# Mutating a helical minibinder against ribosome-binding factor A

The target is ribosome-binding factor A from Aquificota: MKGGHRIERLQELFKEEISRMLVEGRIKDPGVGFVTITKVEVTRDLSFATVYFSVMGSEEEKEETLHALERAAGYIQGQMGRSIRVRKIPRLRFKVDKNLEHSLRIGELLQKIREKK

The starting binder is a 63-residue minibinder: DERRRIAAERYEYHKEVAFNYFAYYQVAKANGDRARMRELRRKARRALSRLIRSADLLEELLQ

A model of the two together, with the target as the first chain:
């Protein structure tokens, strides 16, 4: 049986392709900030994909990046259809991911542990 | 434990790298240097991803 985790593989392919578009400057909206794509979740019927991203910066910069990605959603979807072979290219939704805030909090916990000595 | 110490060192390194690029990005933004901002956004993908992953590993080892 060929690779049994098709949805997980597809989610990683979408993540990498959207990340590539950002790196290559293909998403030209100036509202895109200091950003990385952290995860893509796709419905089993391929109708929707939720693209999670982290932005380093103010809440205003996070919101600017969200709006820029939403404005580019149709373009991104179209580019994914050219590079990824699936029976259906999902509609994109974007959400700010709090992974970076969590990562920085882990650093604070490490400092507290070291200071207890 | 040696694994925790190594993970903490990697986390601190990736945090330093990400904050350094972010500082450069803020300077480029203040200067209106669009080309430099795009270059630094290219670095953001890797730097932020490495920070997040190293933090996740460190968190697992601290439990």
């Amino acid at each position: 049986m060929k690779g049994g985790h098709r949805i997980e593989r597809l989610q990683e392919l979408f993540k990498e392709e959207i990340s590539r578009m950002l790196v290559e400057g293909r998403i030209k909206d100036p509202g895109v900030g200091f950003v990385t794509i952290t995860k893509v979740e796709v419905t089993r019927d391929l109708s929707f994909a939720t693209v999670y991203f982290s932005v380093m910066g103010s809440e205003e910069e996070k919101e600017e990046t969200l709006h820029a990605l939403e404005r580019a959603a149709g373009y991104i979807q179209g580019q994914m259809g050219r590079s990824i072979r699936v029976r259906k290219i999902p509609r994109l939704r974007f959400k700010v991911d709090k992974n970076l805030e969590h990562s920085l909090r882990i650093g604070e916990l490490l400092q507290k542990i070291r200071e207890k000595k | 434990d040696e694994r925790r110490r190594i993970a903490a060192e990697r986390y601190e390194y990736h945090k330093e790298v990400a904050f350094n690029y972010f500082a450069y990005y803020q300077v480029a933004k203040a200067n209106g240097d669009r080309a430099r901002m795009r270059e630094l956004r290219r670095k953001a993908r890797r730097a932020l991803s490495r920070l997040i992953r190293s933090a996740d590993l460190l968190e697992e080892l601290l439990q």

Two binder helices cover the site. Helix 1 lies against the target's Phe34 and Met56 loops and reaches Glu61, Leu104 and Gly107. Helix 2 runs from target Ser19 and Val23, across the strand carrying Val35 and Thr36, to the helical stretch from Asn99 to Ile106.

All structures and binding effects here are computed predictions, not measurements. Each mutant is built on the best design so far, the incumbent, and compared with it.

## I52M

Compared with the incumbent, I52M is predicted to bind much more loosely. Binder Ile52, on helix 2, rests against target Asn99 and Leu100, while the methionine mutant cannot be placed reliably. Both side chains are hydrophobic, so shape may be the issue: methionine is longer, unbranched and more flexible. The starting design stays.

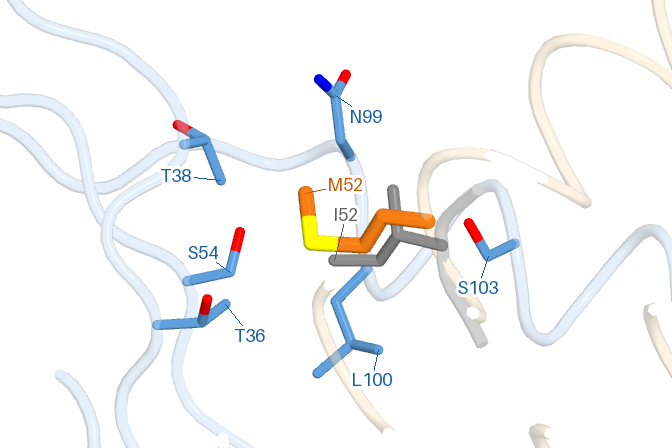
I52M near target Asn99 and Leu100, with the old side chain gray, the new one orange and target residues blue. In every panel, a dashed line is a polar contact in that particular model; only those that persist from model to model count as bonds in the text.

## R4L

The R4L variant is predicted to bind better. Position 4, early in binder helix 1, makes no lasting contact with the target as either arginine or leucine. Elsewhere, binder Gln26 even loses its hydrogen bond to target Glu61, so the contacts do not explain the gain. R4L becomes the incumbent.

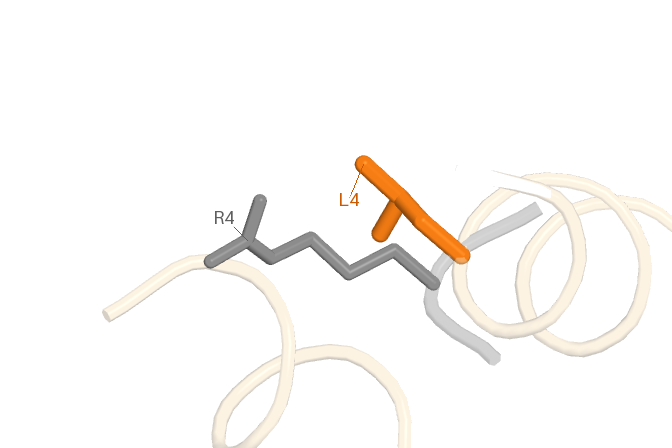
R4L, with no target residue close enough to be drawn.

## L48Q

Introducing L48Q sharply lowers the predicted affinity. Binder Leu48, on helix 2, sits in the middle of the interface among target Phe34, Val35, Thr36, Met56 and Leu100. With glutamine, no dependable complex emerges. Burying an amide in this largely nonpolar patch probably costs hydration without repaying it in hydrogen bonds. Leu48 stays.

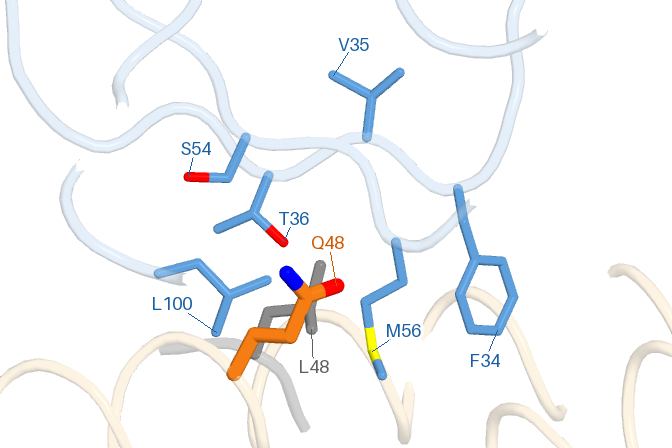
L48Q among target Phe34, Val35, Thr36, Met56 and Leu100.

## I52M on the R4L background

The expected effect of I52M on affinity is strongly detrimental here too. In this incumbent, binder Ile52 leans on target Asn99, and methionine again leaves the binding mode uncertain. The repeat suggests that the preference for isoleucine does not depend on position 4, and Ile52 is kept.

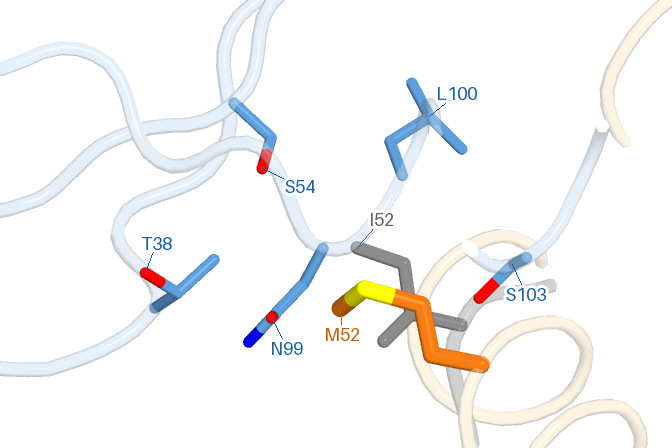
I52M beside target Thr38, Asn99 and Leu100.

## Y11Q, A44Y and A55V

The combination of Y11Q, A44Y and A55V is predicted to be highly unfavorable. Binder Tyr11, on helix 1, hydrogen-bonds to the backbone of target Ser103 and Gly107. On helix 2, binder Ala44 fits against target Phe34 and Val35, and binder Ala55 against target Ser103.

The mutant has no trustworthy docked arrangement. Glutamine might fall short of the backbone, or either replacement for alanine might crowd the target, but these effects cannot be separated. None is kept.

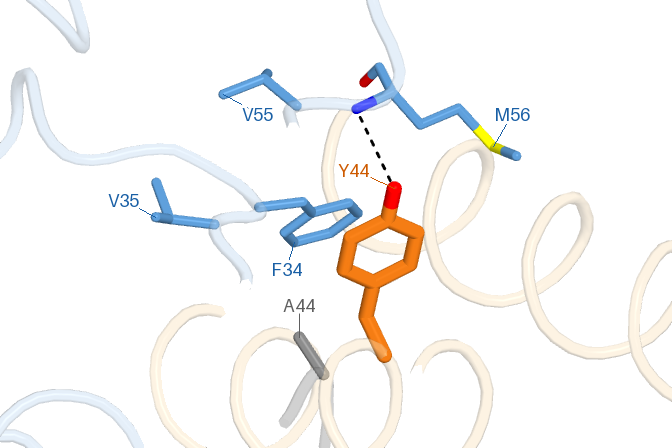
A44Y next to target Phe34, Val35 and Met56.

## A44F

If A44F is applied, predicted binding drops steeply. Binder Ala44 reaches target Phe34 and Val35 with just a methyl group, and the phenylalanine mutant yields no convincing complex. Helix 2 probably lies too close to the target here to admit a ring, which would also fit the preceding tyrosine mutant. Ala44 stays.

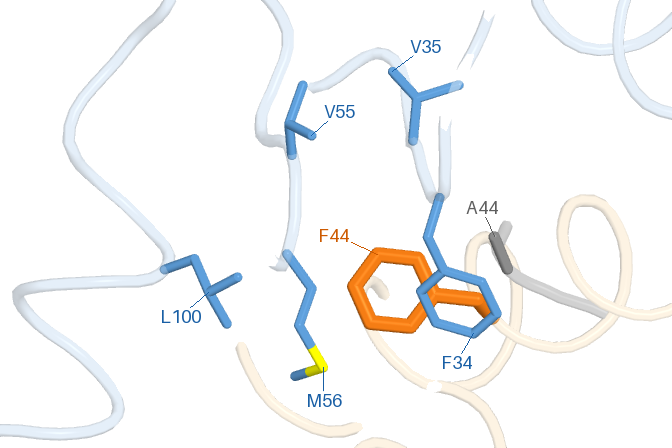
A44F laid onto the earlier design's pose, near target Phe34, Val35 and Met56.

## F22Y, L40A and L48I

Together, F22Y, L40A and L48I produce much looser predicted binding. On binder helix 1, Tyr22 keeps phenylalanine's contacts with target Phe34, Met56 and Gly57 and adds a hydrogen bond to target Glu61. Binder position 40, on helix 2, only grazes target Phe34 before and after.

Binder Ile48, however, retains just Met56 from leucine's broad target patch, and binder Lys29 loses a salt bridge to target Glu64. Isoleucine branches nearer the backbone and may fill the patch poorly, making it the main suspect, though it is not isolated. The incumbent stands.

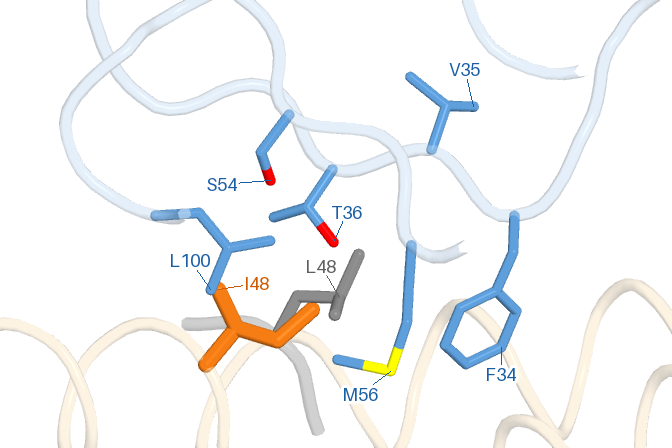
L48I among target Phe34, Val35, Thr36, Met56 and Leu100.

## F22L, R34N and R45A

With F22L, R34N and R45A, the modelled interface binds about as well as before. Binder Leu22 keeps target Phe34 and Met56 but misses Gly57. On helix 2, binder Asn34 gives up arginine's faint contact with target Pro30.

Binder Arg45 had a salt bridge to target Glu16 and lay against Ser19 and Val23. Alanine instead touches target Leu22 and hydrogen-bonds through its backbone to target Thr36. Binder Gln26 also regains its bond to target Glu61, so gains may offset losses. The incumbent is unchanged.

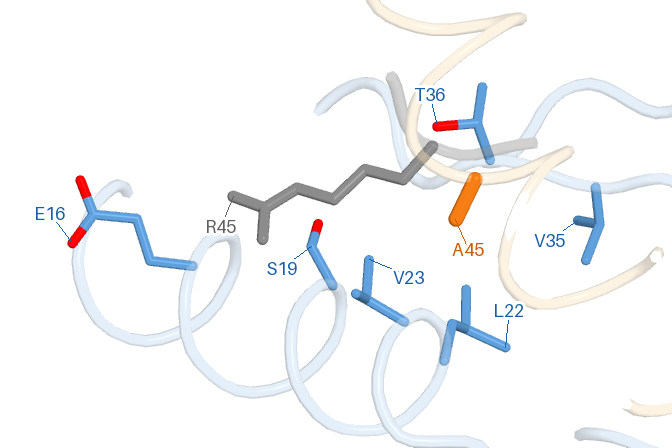
R45A with target Glu16, Ser19, Leu22, Val23 and Thr36.

## Q26Y and L40F

Introducing Q26Y and L40F greatly lowers the expected affinity. Binder Gln26, on helix 1, hardly reaches target Glu61, whereas tyrosine hydrogen-bonds to it and meets target Phe34. Binder Phe40 loses leucine's marginal contact with that phenylalanine.

Meanwhile, binder Tyr21, Phe22 and Tyr25 lose target Phe34, Gly57 and Gly33, respectively. The new rings may disturb packing that already suits these loops, though either mutation could be responsible. Both are dropped.

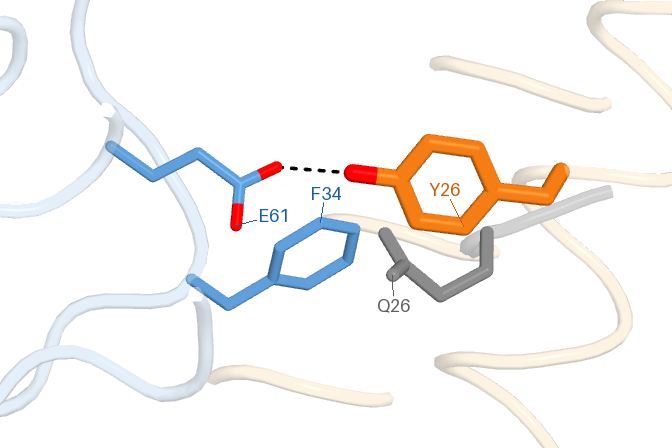
Q26Y beside target Phe34 and Glu61.

## L40F and L51T

The predicted effect of L40F with L51T is severely detrimental. On helix 2, binder Leu40 skims target Phe34 and binder Leu51 rests on target Leu100. The mutant's position on the target is unresolved. Threonine is smaller, more polar and less comfortable in a helix, so it plausibly covers Leu100 poorly, but L40F may contribute too. Neither is kept.

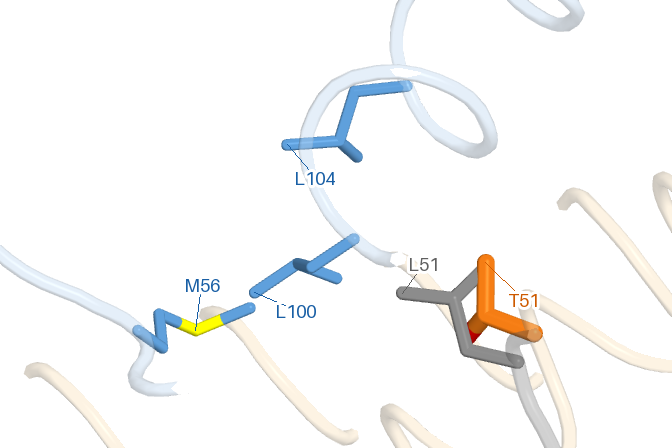
L51T laid onto the earlier design's pose, near target Met56, Leu100 and Leu104.

## L48F

L48F is modelled as very unfavorable for binding. Binder Leu48's fit between target Phe34, Met56 and Leu100 gives way to a complex that cannot be modelled with confidence. Taken with the glutamine and isoleucine mutants, this suggests that the patch needs leucine's size and shape as well as its hydrophobicity. Leu48 remains.

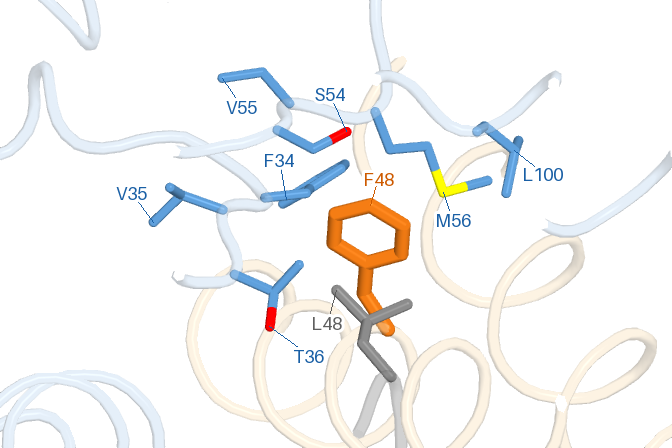
L48F among target Phe34, Val35, Thr36, Met56 and Leu100.

## A18V, Y25F and L40A

With A18V, Y25F and L40A applied, predicted binding goes down. On helix 1, binder Val18 presses on target Met56, which alanine only brushed. Binder Phe25 keeps tyrosine's contacts with target Gly33 and Phe34, and binder Ala40 remains peripheral.

Elsewhere, binder Leu48 loses target Val35 and binder Arg45 loses target Ser19. That suggests a small shift of helix 2, which cannot be assigned to one mutation. The incumbent holds.

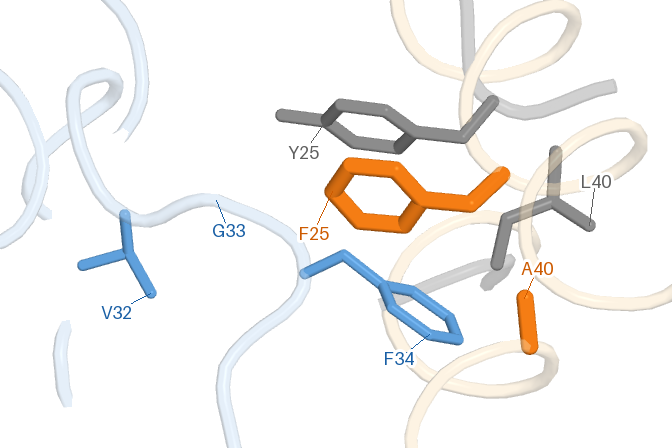
Y25F and L40A near target Val32, Gly33 and Phe34.

## F22Y, R34E and R38Q

Relative to the incumbent, F22Y, R34E and R38Q produce tighter predicted binding. Binder Tyr22 preserves the ring's contacts with target Phe34, Met56 and Gly57 while hydrogen-bonding to target Glu61. A ring with a polar tip suits this nonpolar patch with an acidic edge.

On helix 2, binder Gln38 hydrogen-bonds to the backbone of target Leu22 and Val23 and touches Gly25, where arginine had no lasting contact. Binder Glu34 loses arginine's slight contact with target Pro30. The new hydrogen bonds plausibly help, but the credit belongs to the set, and all three enter the incumbent.

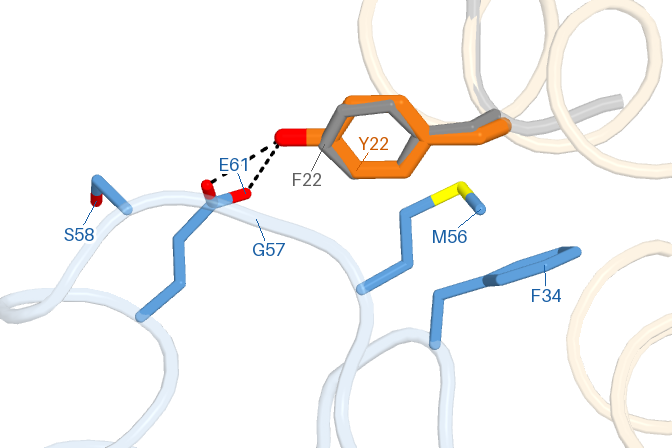
F22Y with target Phe34, Met56, Gly57 and Glu61.

## Y25F and L51F

The variant with Y25F and L51F is expected to bind better. Binder Phe25 gives up the hydrogen bond that tyrosine makes to target Val32's backbone in this incumbent, but still covers Gly33 and Phe34. Binder Phe51 extends leucine's contact with target Leu100 to Ser103 and Leu104, and binder Leu62 picks up target Leu109.

Broader coverage of the target helix at position 51 is the likelier explanation, though it is not tested alone. Both mutations are carried forward.

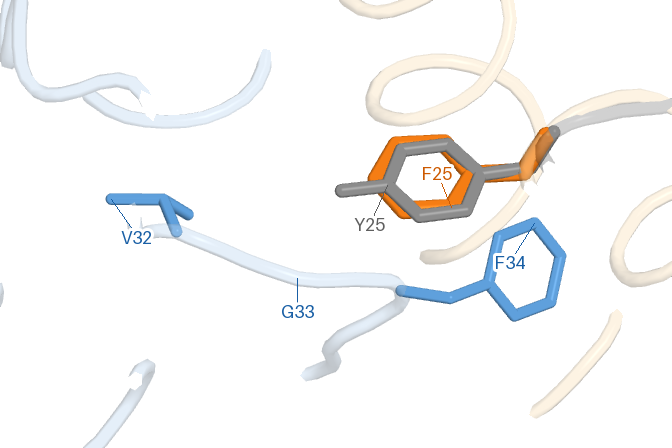
Y25F against target Val32, Gly33 and Phe34.

## E12Y and L40I

Introducing E12Y and L40I lowers the modelled affinity substantially. Binder Glu12, on helix 1, lies just within reach of target Leu110 and Arg114, while tyrosine settles against Leu110. Binder Ile40 grazes target Phe34 much as leucine does.

Binder Leu48 loses target Val35, and binder Arg45 loses target Ser19. Removing a negative charge near target Arg114 might also hurt, but the contacts hardly account for so large a drop. Neither mutation is kept.

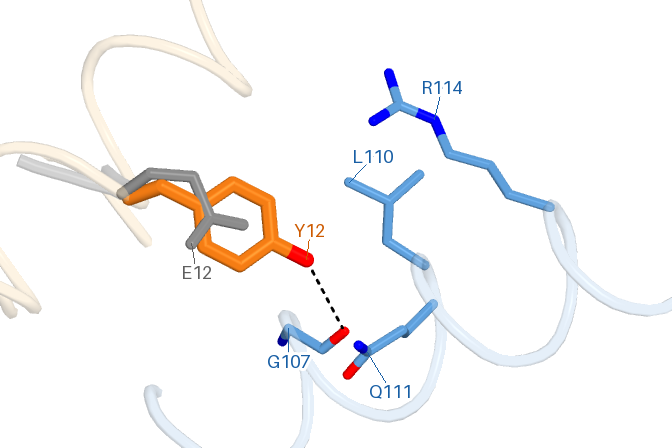
E12Y near target Leu110 and Arg114.

## F25Y, L48I and S49E

The predicted effect of F25Y, L48I and S49E on affinity is strongly detrimental. Binder Tyr25 keeps target Phe34 but loses Gly33. On helix 2, binder Glu49 forms a salt bridge with target Lys15, where serine only skimmed target Thr36.

Binder Ile48 again contacts only target Met56, and binder Gln38 loses its hydrogen bonds to the target backbone. An exposed salt bridge probably cannot repay the lost central packing, although L48I is still not isolated. The incumbent stays.

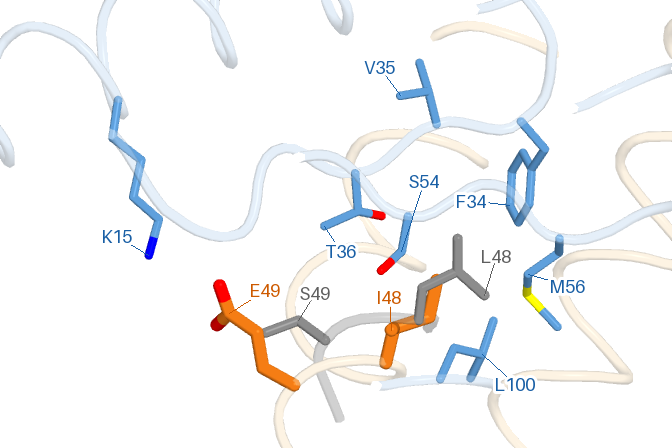
L48I and S49E with target Lys15, Phe34, Thr36, Met56 and Leu100.

## What this target wants

The best design carries R4L, F22Y, Y25F, R34E, R38Q and L51F, and it is predicted to bind far better than the start, with a confidently modelled interface.

Its sequence is: DERLRIAAERYEYHKEVAFNYYAYFQVAKANGDEARMQELRRKARRALSRFIRSADLLEELLQ

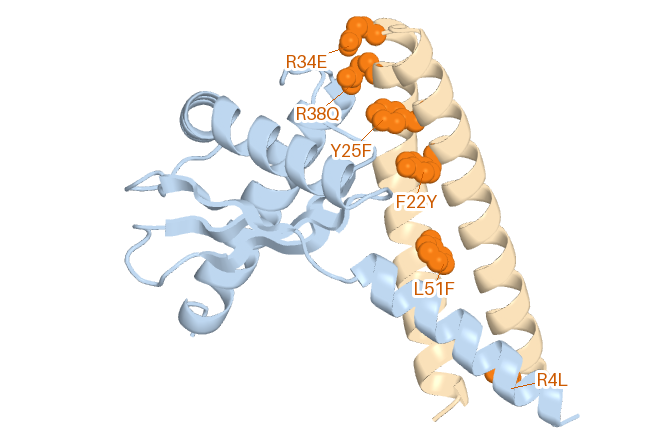
The whole final complex, with the target pale blue, the binder pale orange and side chains that differ from the start as orange spheres.

The predictions favor a closely fitted hydrophobic center over target Phe34, Met56 and Leu100. In the binder, that means leucine at 48, a small alanine at 44 and isoleucine at 52. The best design also has phenylalanine at 51 against the target helix, and rings at 21, 22 and 25 around target Phe34. Leucine at binder position 4 is favored for reasons the contacts do not reveal.

Around this center, the favored design uses polar groups that reach specific partners: binder Tyr22 to target Glu61, and binder Gln38 and Tyr11 to the target backbone. Their individual contributions remain unseparated.

The predictions argue against rings at binder position 44, methionine at 52, and changing the polarity, size or branching of Leu48. Every mutant that replaces binder Leu40 also fares worse, though always alongside other mutations. Above all, they disfavor trading central packing for a new hydrogen bond or salt bridge at the rim.